Designing a nanobody against a bacterial toxin

The surface this nanobody covers is mostly helical, with a short strand alongside, and mixes hydrophobic side chains with charged ones. It belongs to a toxin from Gammaproteobacteria.

Target sequence: MASYKLSALAEEDLRHISARTIADWGMHQAEKYVVLLHEAMLRIAATPNMGKNRPELFKNAKSFPVQKHIVYYWPVDDGIEVARILHQRMDVDAVFE

Starting nanobody: QVQLQESGGGSVQAGGSLTLSCAASGYTSSIVYMGWFRQAPGKENEGVAAILLLADIPTYADSVKGRFTISRDNAKDTVYLRMNSLKPEDTAIYYCASTPNPRASLGNYDYWGQGTQVTVSS

This is the structural model for those sequences.
Amino acid sequence: MASYKLSALAEEDLRHISARTIADWGMHQAEKYVVLLHEAMLRIAATPNMGKNRPELFKNAKSFPVQKHIVYYWPVDDGIEVARILHQRMDVDAVFE
Amino acid sequence: QVQLQESGGGSVQAGGSLTLSCAASGYTSSIVYMGWFRQAPGKENEGVAAILLLADIPTYADSVKGRFTISRDNAKDTVYLRMNSLKPEDTAIYYCASTPNPRASLGNYDYWGQGTQVTVSS
Repeated sequence: MASYKLSALAEEDLRHISARTIADWGMHQAEKYVVLLHEAMLRIAATPNMGKNRPELFKNAKSFPVQKHIVYYWPVDDGIEVARILHQRMDVDAVFE
Repeated sequence: QVQLQESGGGSVQAGGSLTLSCAASGYTSSIVYMGWFRQAPGKENEGVAAILLLADIPTYADSVKGRFTISRDNAKDTVYLRMNSLKPEDTAIYYCASTPNPRASLGNYDYWGQGTQVTVSS
């Protein structure tokens, strides 16, 4: 079964997303949104080539939008590794310099 | 595939506190939720608290909100249930459980511990 692994920075991204969602919408909405992100990352892991190629960001980089965020990842043998989960309006050139 | 071991049960007077622990071992990378369930004599099993491990987001049954806290040790596959302001009706066997199902929350779980008795006397 294809799987995903979060980088340390992606784990931190998810914690910030969760904290902001809790603050704005409450714990129930944060649970729903994190599950949605989890399920999306599993779908990406099953078909890694579905994302947009982003070679300008890092080697073998791909991105895929999920709701208000974009998942940045690279394929591995049995899934993906997630580099970052960033808000869709964030300037990614500054993030991956 | 996943093994769960509870500890921390016991007897306490009403108004007292207990903390339960649950250690997971085996194929723990598959776990999406860990949770606590309880069964009082003659009653059906009910969900008490669950934690979504990906972001440590807790969910509680209405009967325990404000009294119980579920938490996780990030360095270990261990969850805790801190139970404060205990009432006689909290008397039950408490089970730790885990599941890879992202839709579970306080619903059905796949792997179960052996249970630990909590007795609250008035």

All structures and binding changes here are computed, with each variant scored on its predicted interface, and nothing is measured. Numbering runs sequentially along each chain, without an antibody scheme. Mutations are always in the nanobody, whose binding loops are CDR1, CDR2 and CDR3. Each design is made from, and compared with, the best so far, called the parent sequence.

Q: What do Y33F, L54E and T59A do?

A: Y33 in CDR1 and T59 in CDR2 hydrogen-bond to target E31, while L54 in CDR2 rests against target L14, V34 and H38. The design is expected to be a much weaker binder, with no reliable pose. It removes two hydroxyls and puts a charge on a hydrophobic patch, and either change could be costly.

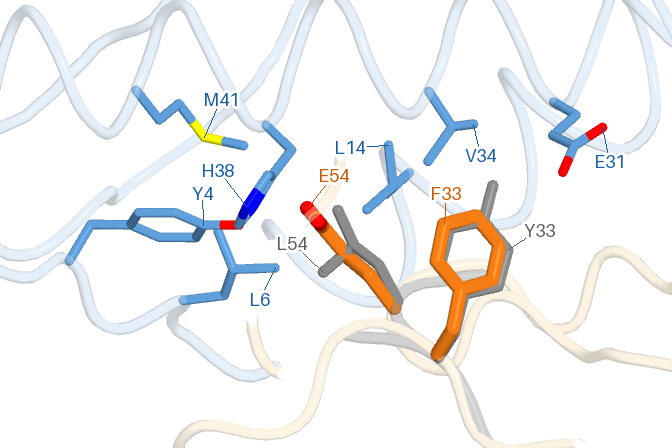
L54E and Y33F on the parent pose near target L14, E31 and V34, with old side chains gray, new ones orange and target residues blue. Dashes in these pictures mark polar contacts in a single prediction; the text follows the consensus of the predictions, so the two can differ.

Q: How do L52F, A55S and R103Y fare?

A: In CDR2, L52 and A55 both touch target V34, and L52 also meets E31. R103 in CDR3 forms a salt bridge with target E39. The combination is predicted to be harmful. F52 additionally reaches target V35 and S55 stays on V34, but Y103 offers E39 only a hydrogen bond. Losing the charge pair may outweigh the added packing.

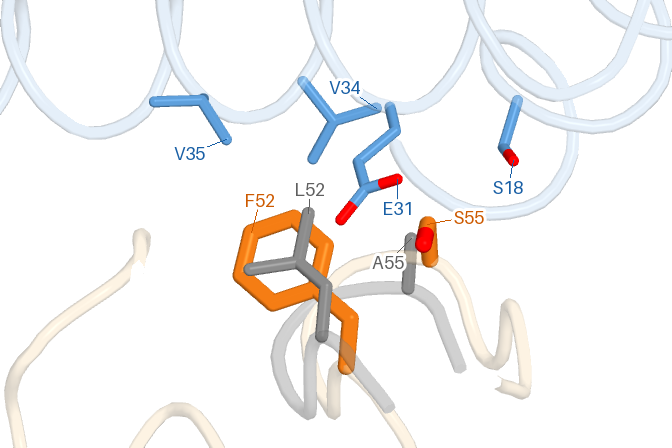
L52F and A55S beside target E31, V34 and V35.

Q: What about Y33V, L52T and L54H?

A: Y33 bonds to target E31, and the two leucines flank target V34. This design is far inferior by the score and cannot be placed with confidence. Valine cannot make that bond, and the more polar replacements probably cover V34 poorly.

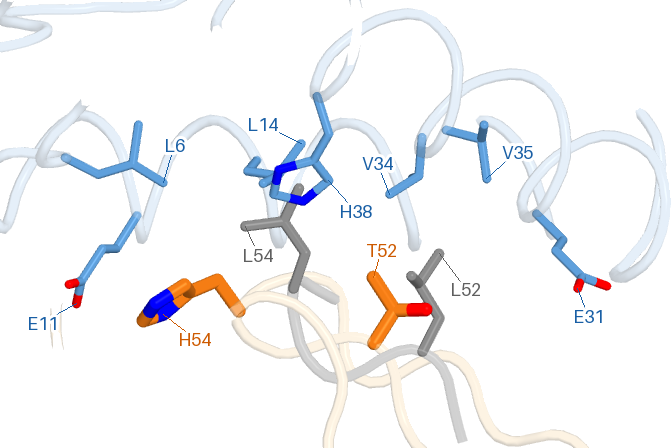
L54H and L52T near target L14, V34 and H38.

Q: What follows from L52I, L54V and S105D?

A: The leucines cover target V34, and S105 in CDR3 hydrogen-bonds to target E31. The mutations are expected to reduce affinity sharply, and no dependable pose emerges. Aspartate could repel E31, while the branched replacements may fit differently from leucine.

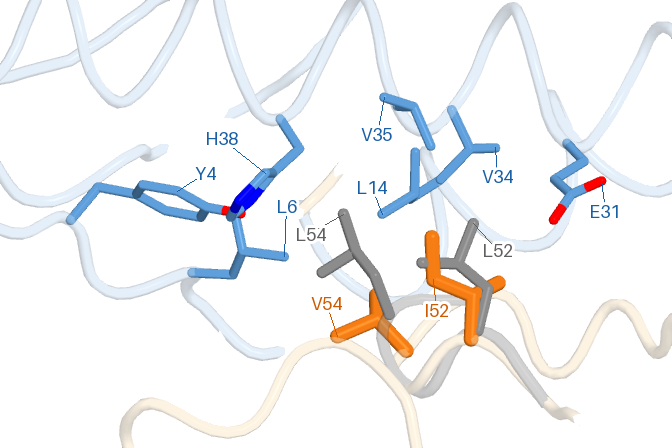
L54V and L52I on the parent pose near target L14 and V34.

Q: And V32M, L54F and R103G?

A: V32 in CDR1 grazes target H38, L54 lies on target L14, V34 and H38, and R103 pairs with target E39. The set is predicted to be very harmful, leaving the pose uncertain. Glycine cannot form the salt bridge, and two larger side chains may crowd H38.

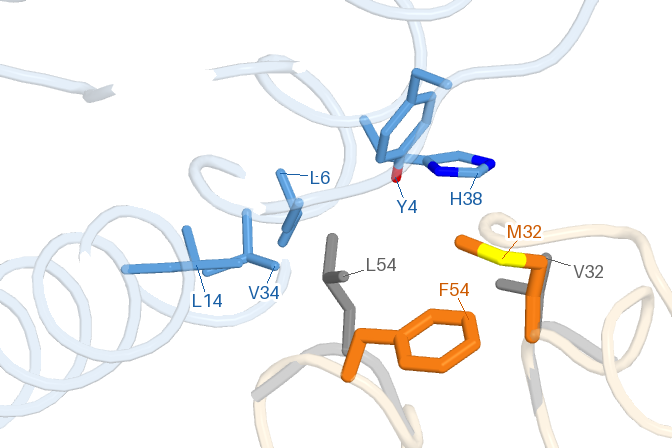
L54F and V32M on the parent pose near target V34 and H38.

Q: What happens with T59Y, P102E and S105H?

A: T59 and S105 bond to target E31, and P102 in CDR3 leans on target H38. A much weaker binder is expected, without a trustworthy pose. Bulky rings may not fit around E31, and glutamate brings negative charge toward target E39.

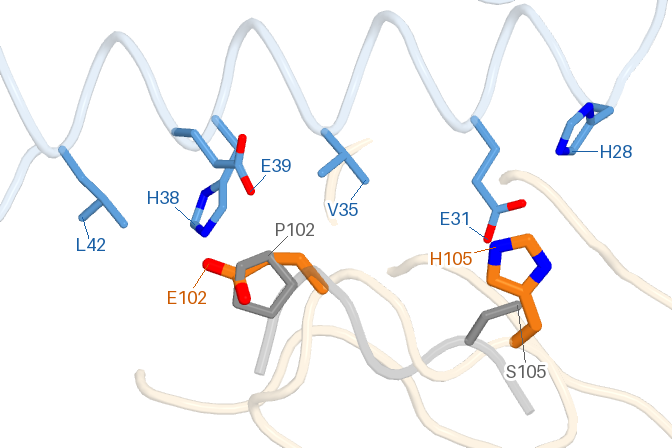
P102E and S105H near target E31, H38 and E39.

Q: How do L54P, A55G and P58T change things?

A: In CDR2, L54 touches target L14, V34 and H38, A55 touches V34, and P58 touches M27. The design is superior by the score and becomes the parent sequence. The pose shifts: P54 sits on target L14 and R15, while G55 and T58 make only light contact. In CDR1, S30 gains a hydrogen bond to the backbone of target L6, and I31 meets target L14, although S105 loses its bond. Moving a proline and adding a glycine plausibly reshapes the loop.

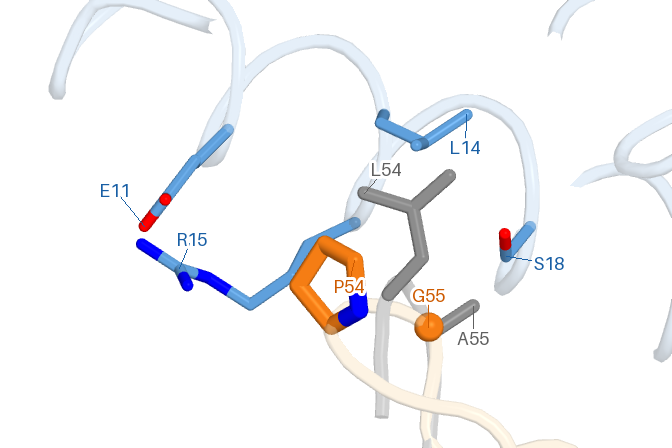
L54P and A55G near target L14, R15 and S18, with the old binder laid onto the new pose.

Q: What comes of L52I, P102E and R103L?

A: L52 touches target V34, P102 touches V35 and H38, and R103 lies along V35 to reach E39. Affinity is expected to fall steeply, and the pose is unresolved. Trading a positive charge for a negative one in CDR3 probably suits the acidic E39 badly.

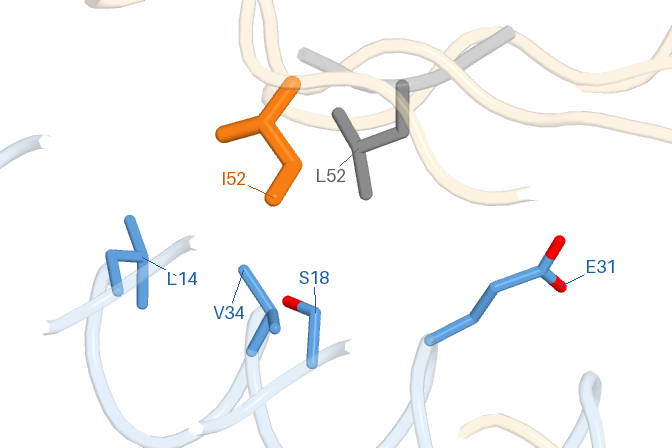
L52I near target E31 and V34.

Q: How about S30N, I31F and I57L?

A: S30 bonds to the backbone of target L6, I31 touches target L14 and V34, and I57 in CDR2 spans target M27, A30, E31 and V34. The result is far inferior by the score. N30 moves to target Y4, F31 moves to V35 and H38, and L57 adds S18 and I22. P102 loses target H38 and R103 loses V35, so the phenylalanine may be displacing CDR3.

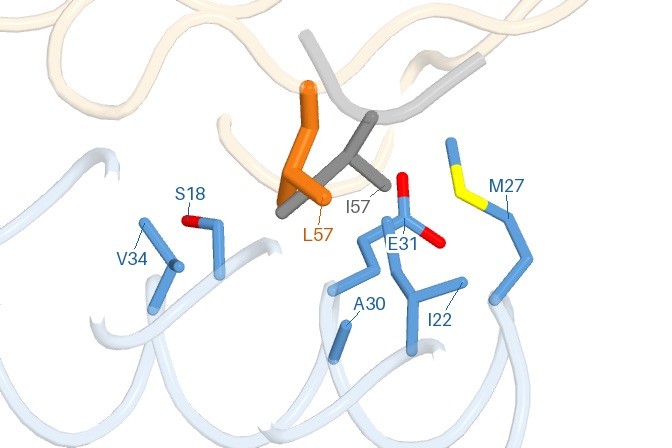
I57L among target S18, I22, M27 and V34.

Q: What is the effect of S30E, G55L and S105I?

A: S30 holds target L6, G55 brushes target R15, S18 and I22, and S105 skims target E31. The trio is predicted to be strongly harmful, with no credible pose. All three add bulk where there may be little room.

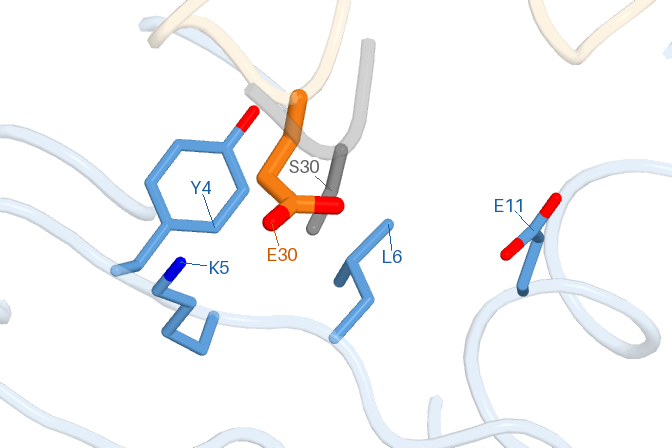
S30E near target K5, L6 and E11.

Q: What do Y27Q, S29L and V32A bring?

A: None of these CDR1 residues has a steady target contact. The mutations are expected to enhance affinity and are carried forward. L29 lightly meets target S3 and Y4, A32 just reaches target H38, and Q27 stays free. The pose shifts, so that P54 lies on target V34 and H38 and the G55 backbone bonds to target S18, while S30 leaves L6 and I31 leaves L14. The benefit may come indirectly, through this reseating of CDR2.

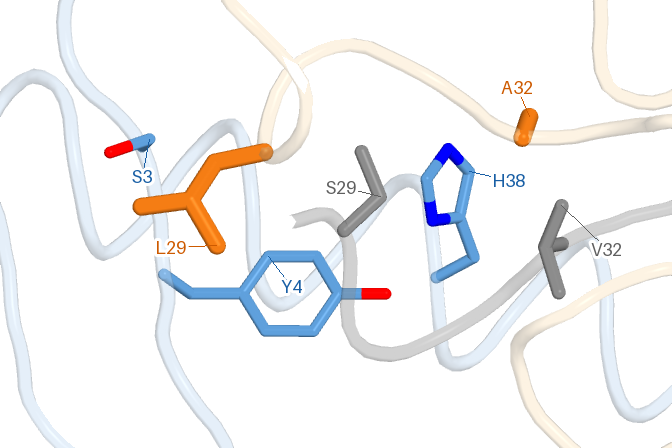
S29L and V32A beside target S3, Y4 and H38.

Q: How does the parent sequence take A32T, P102F and R103W?

A: A32 grazes target H38, P102 covers V35 and H38, and R103 pairs with E39. This is expected to be a far weaker binder, and its placement is unclear. Two aromatic rings may overfill the site, and the salt bridge is no longer possible.

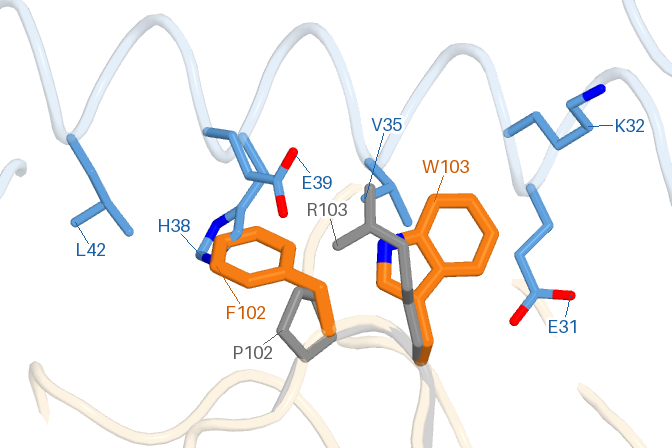
P102F and R103W on the parent pose near target V35, H38 and E39.

Q: What about L29M, L52K and P102Q?

A: L29 brushes the target strand, L52 rests on target V34, and P102 on V35 and H38. The design is greatly inferior by the score, with no settled pose. Lysine and glutamine are probably poor partners for these valines.

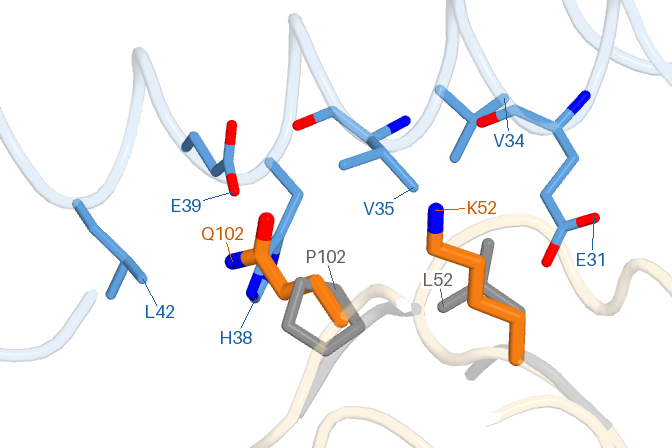
P102Q and L52K on the parent pose near target V34, V35 and H38.

Q: What happens with Y33R, L52V and R103K?

A: Y33 bonds to target E31, L52 touches V34, and R103 pairs with E39. A large reduction in affinity is expected. R33 forms a salt bridge with E31 and K103 keeps the one with E39, but V52 touches E31 instead of V34. Lost hydrophobic cover may matter, though the contacts do not clearly explain so large a drop.

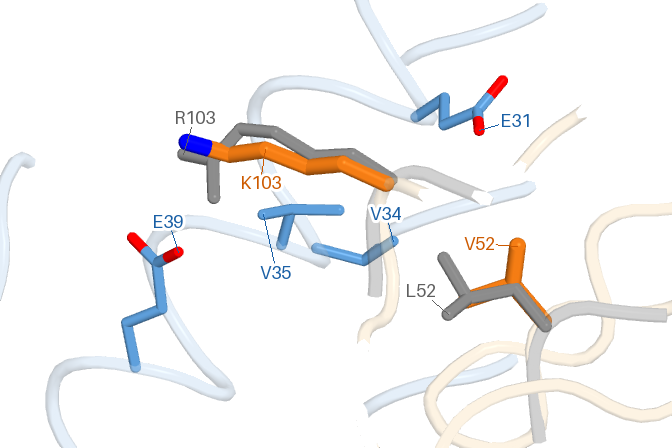
R103K and L52V near target E31, V34 and E39.

Q: And Y33H, P54T and S105T?

A: Y33 bonds to target E31, S105 skims it, and P54 sits on target V34 and H38. These mutations are predicted to be very harmful, and the pose is unreliable. Histidine may fall short of E31, and threonine at 54 may loosen CDR2.

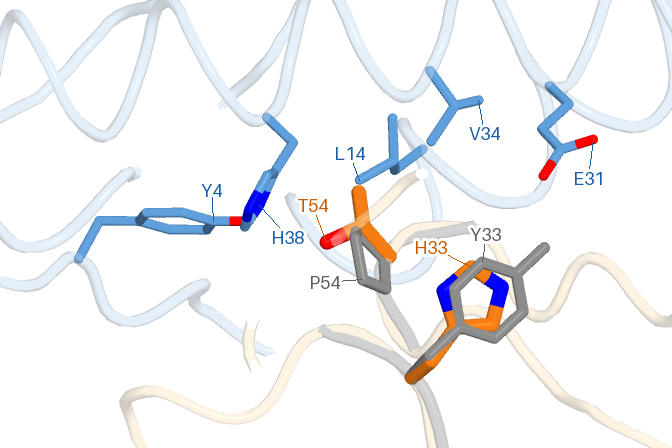
P54T and Y33H on the parent pose near target E31, V34 and H38.

Q: Where do P54L, G55A and R103Y lead?

A: P54 covers target V34 and H38, G55 bonds to S18, and R103 pairs with E39. The design is expected to bind much more weakly and finds no convincing pose. Restoring the original residues at 54 and 55 may undo the loop's shape, but the lost positive charge could also be responsible.

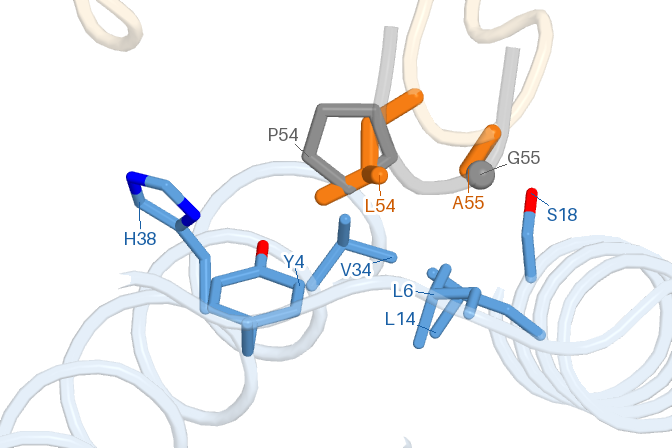
P54L and G55A near target S18, V34 and H38.

Q: How do Q27Y, L29D and D56G fare?

A: Q27 is free, L29 brushes target S3 and Y4, and D56 in CDR2 lies against target R15. The outcome is far inferior by the score. Y27 bonds to the backbone of target M1, D29 grazes target S3 and K5, and G56 has no steady contact. P54 leaves target V34, and framework K76 loses a salt bridge with target E11. Aspartate may suit the strand less well than leucine, but the cause is not isolated.

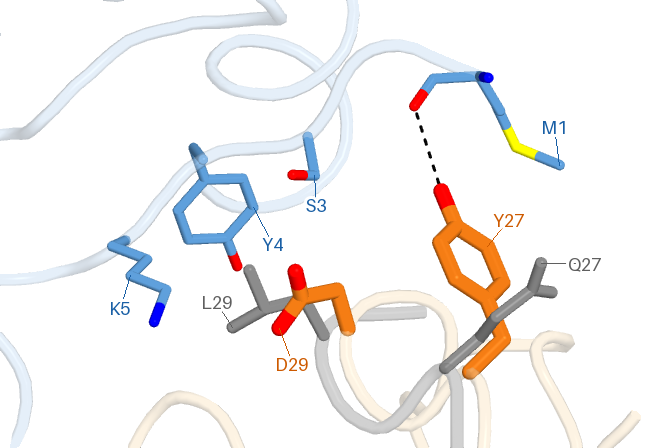
L29D and Q27Y beside target M1, S3 and K5.

Q: What do Y33R, D56G and S105G do?

A: Y33 bonds to target E31, D56 touches target R15, and S105 skims E31. This design is expected to be a stronger binder and becomes the parent sequence. R33 forms a salt bridge with E31, and neither glycine has a steady contact. The P54 contact with V34 and the K76 salt bridge go again, so those losses alone probably do not explain the previous result. The new charge pair may help, although Y33R and D56G each also appear in a much inferior design, and no mutation earns sole credit.

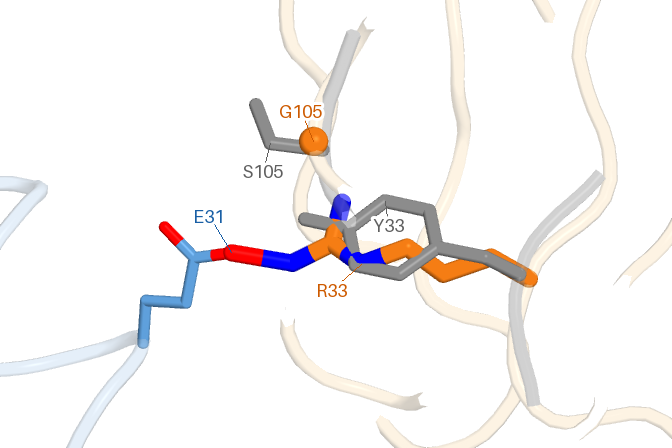
Y33R and S105G beside target E31.

This last design is the overall best. It has a confidently modelled interface and is expected to be a far stronger binder than the start.

Final nanobody: QVQLQESGGGSVQAGGSLTLSCAASGQTLSIARMGWFRQAPGKENEGVAAILLPGGITTYADSVKGRFTISRDNAKDTVYLRMNSLKPEDTAIYYCASTPNPRAGLGNYDYWGQGTQVTVSS

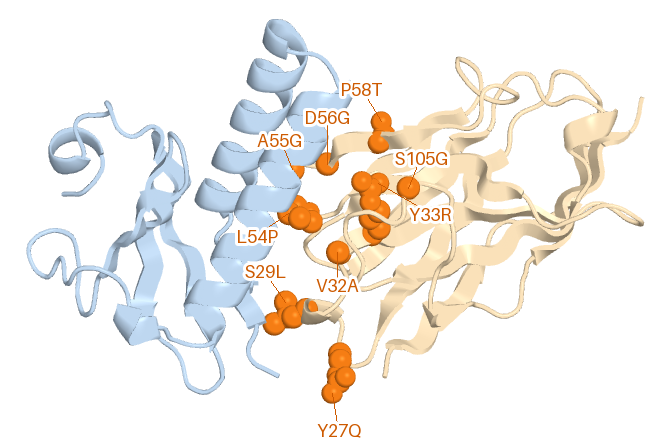
The final complex, with the target pale blue, the binder pale orange and side chains that differ from the start as orange spheres.

The predictions favor positive side chains facing the target's glutamates: R33 at E31, R103 at E39 and framework R72 at E11. They also favor moderately sized hydrophobic residues, with L52 on target V34, I57 across S18, M27, A30, E31 and V34, P102 on V35 and H38, and L29 on the strand at S3 and K5. In CDR2, they prefer a compact P54 against target H38, followed by G55, whose backbone bonds to target S18.

Every design that replaces L52, P102 or R103 scores worse, though always with other mutations present. With that caveat, the predictions argue against acids near target E31 and E39, polar groups on V34 and V35, and extra bulk at binder positions 102 and 105.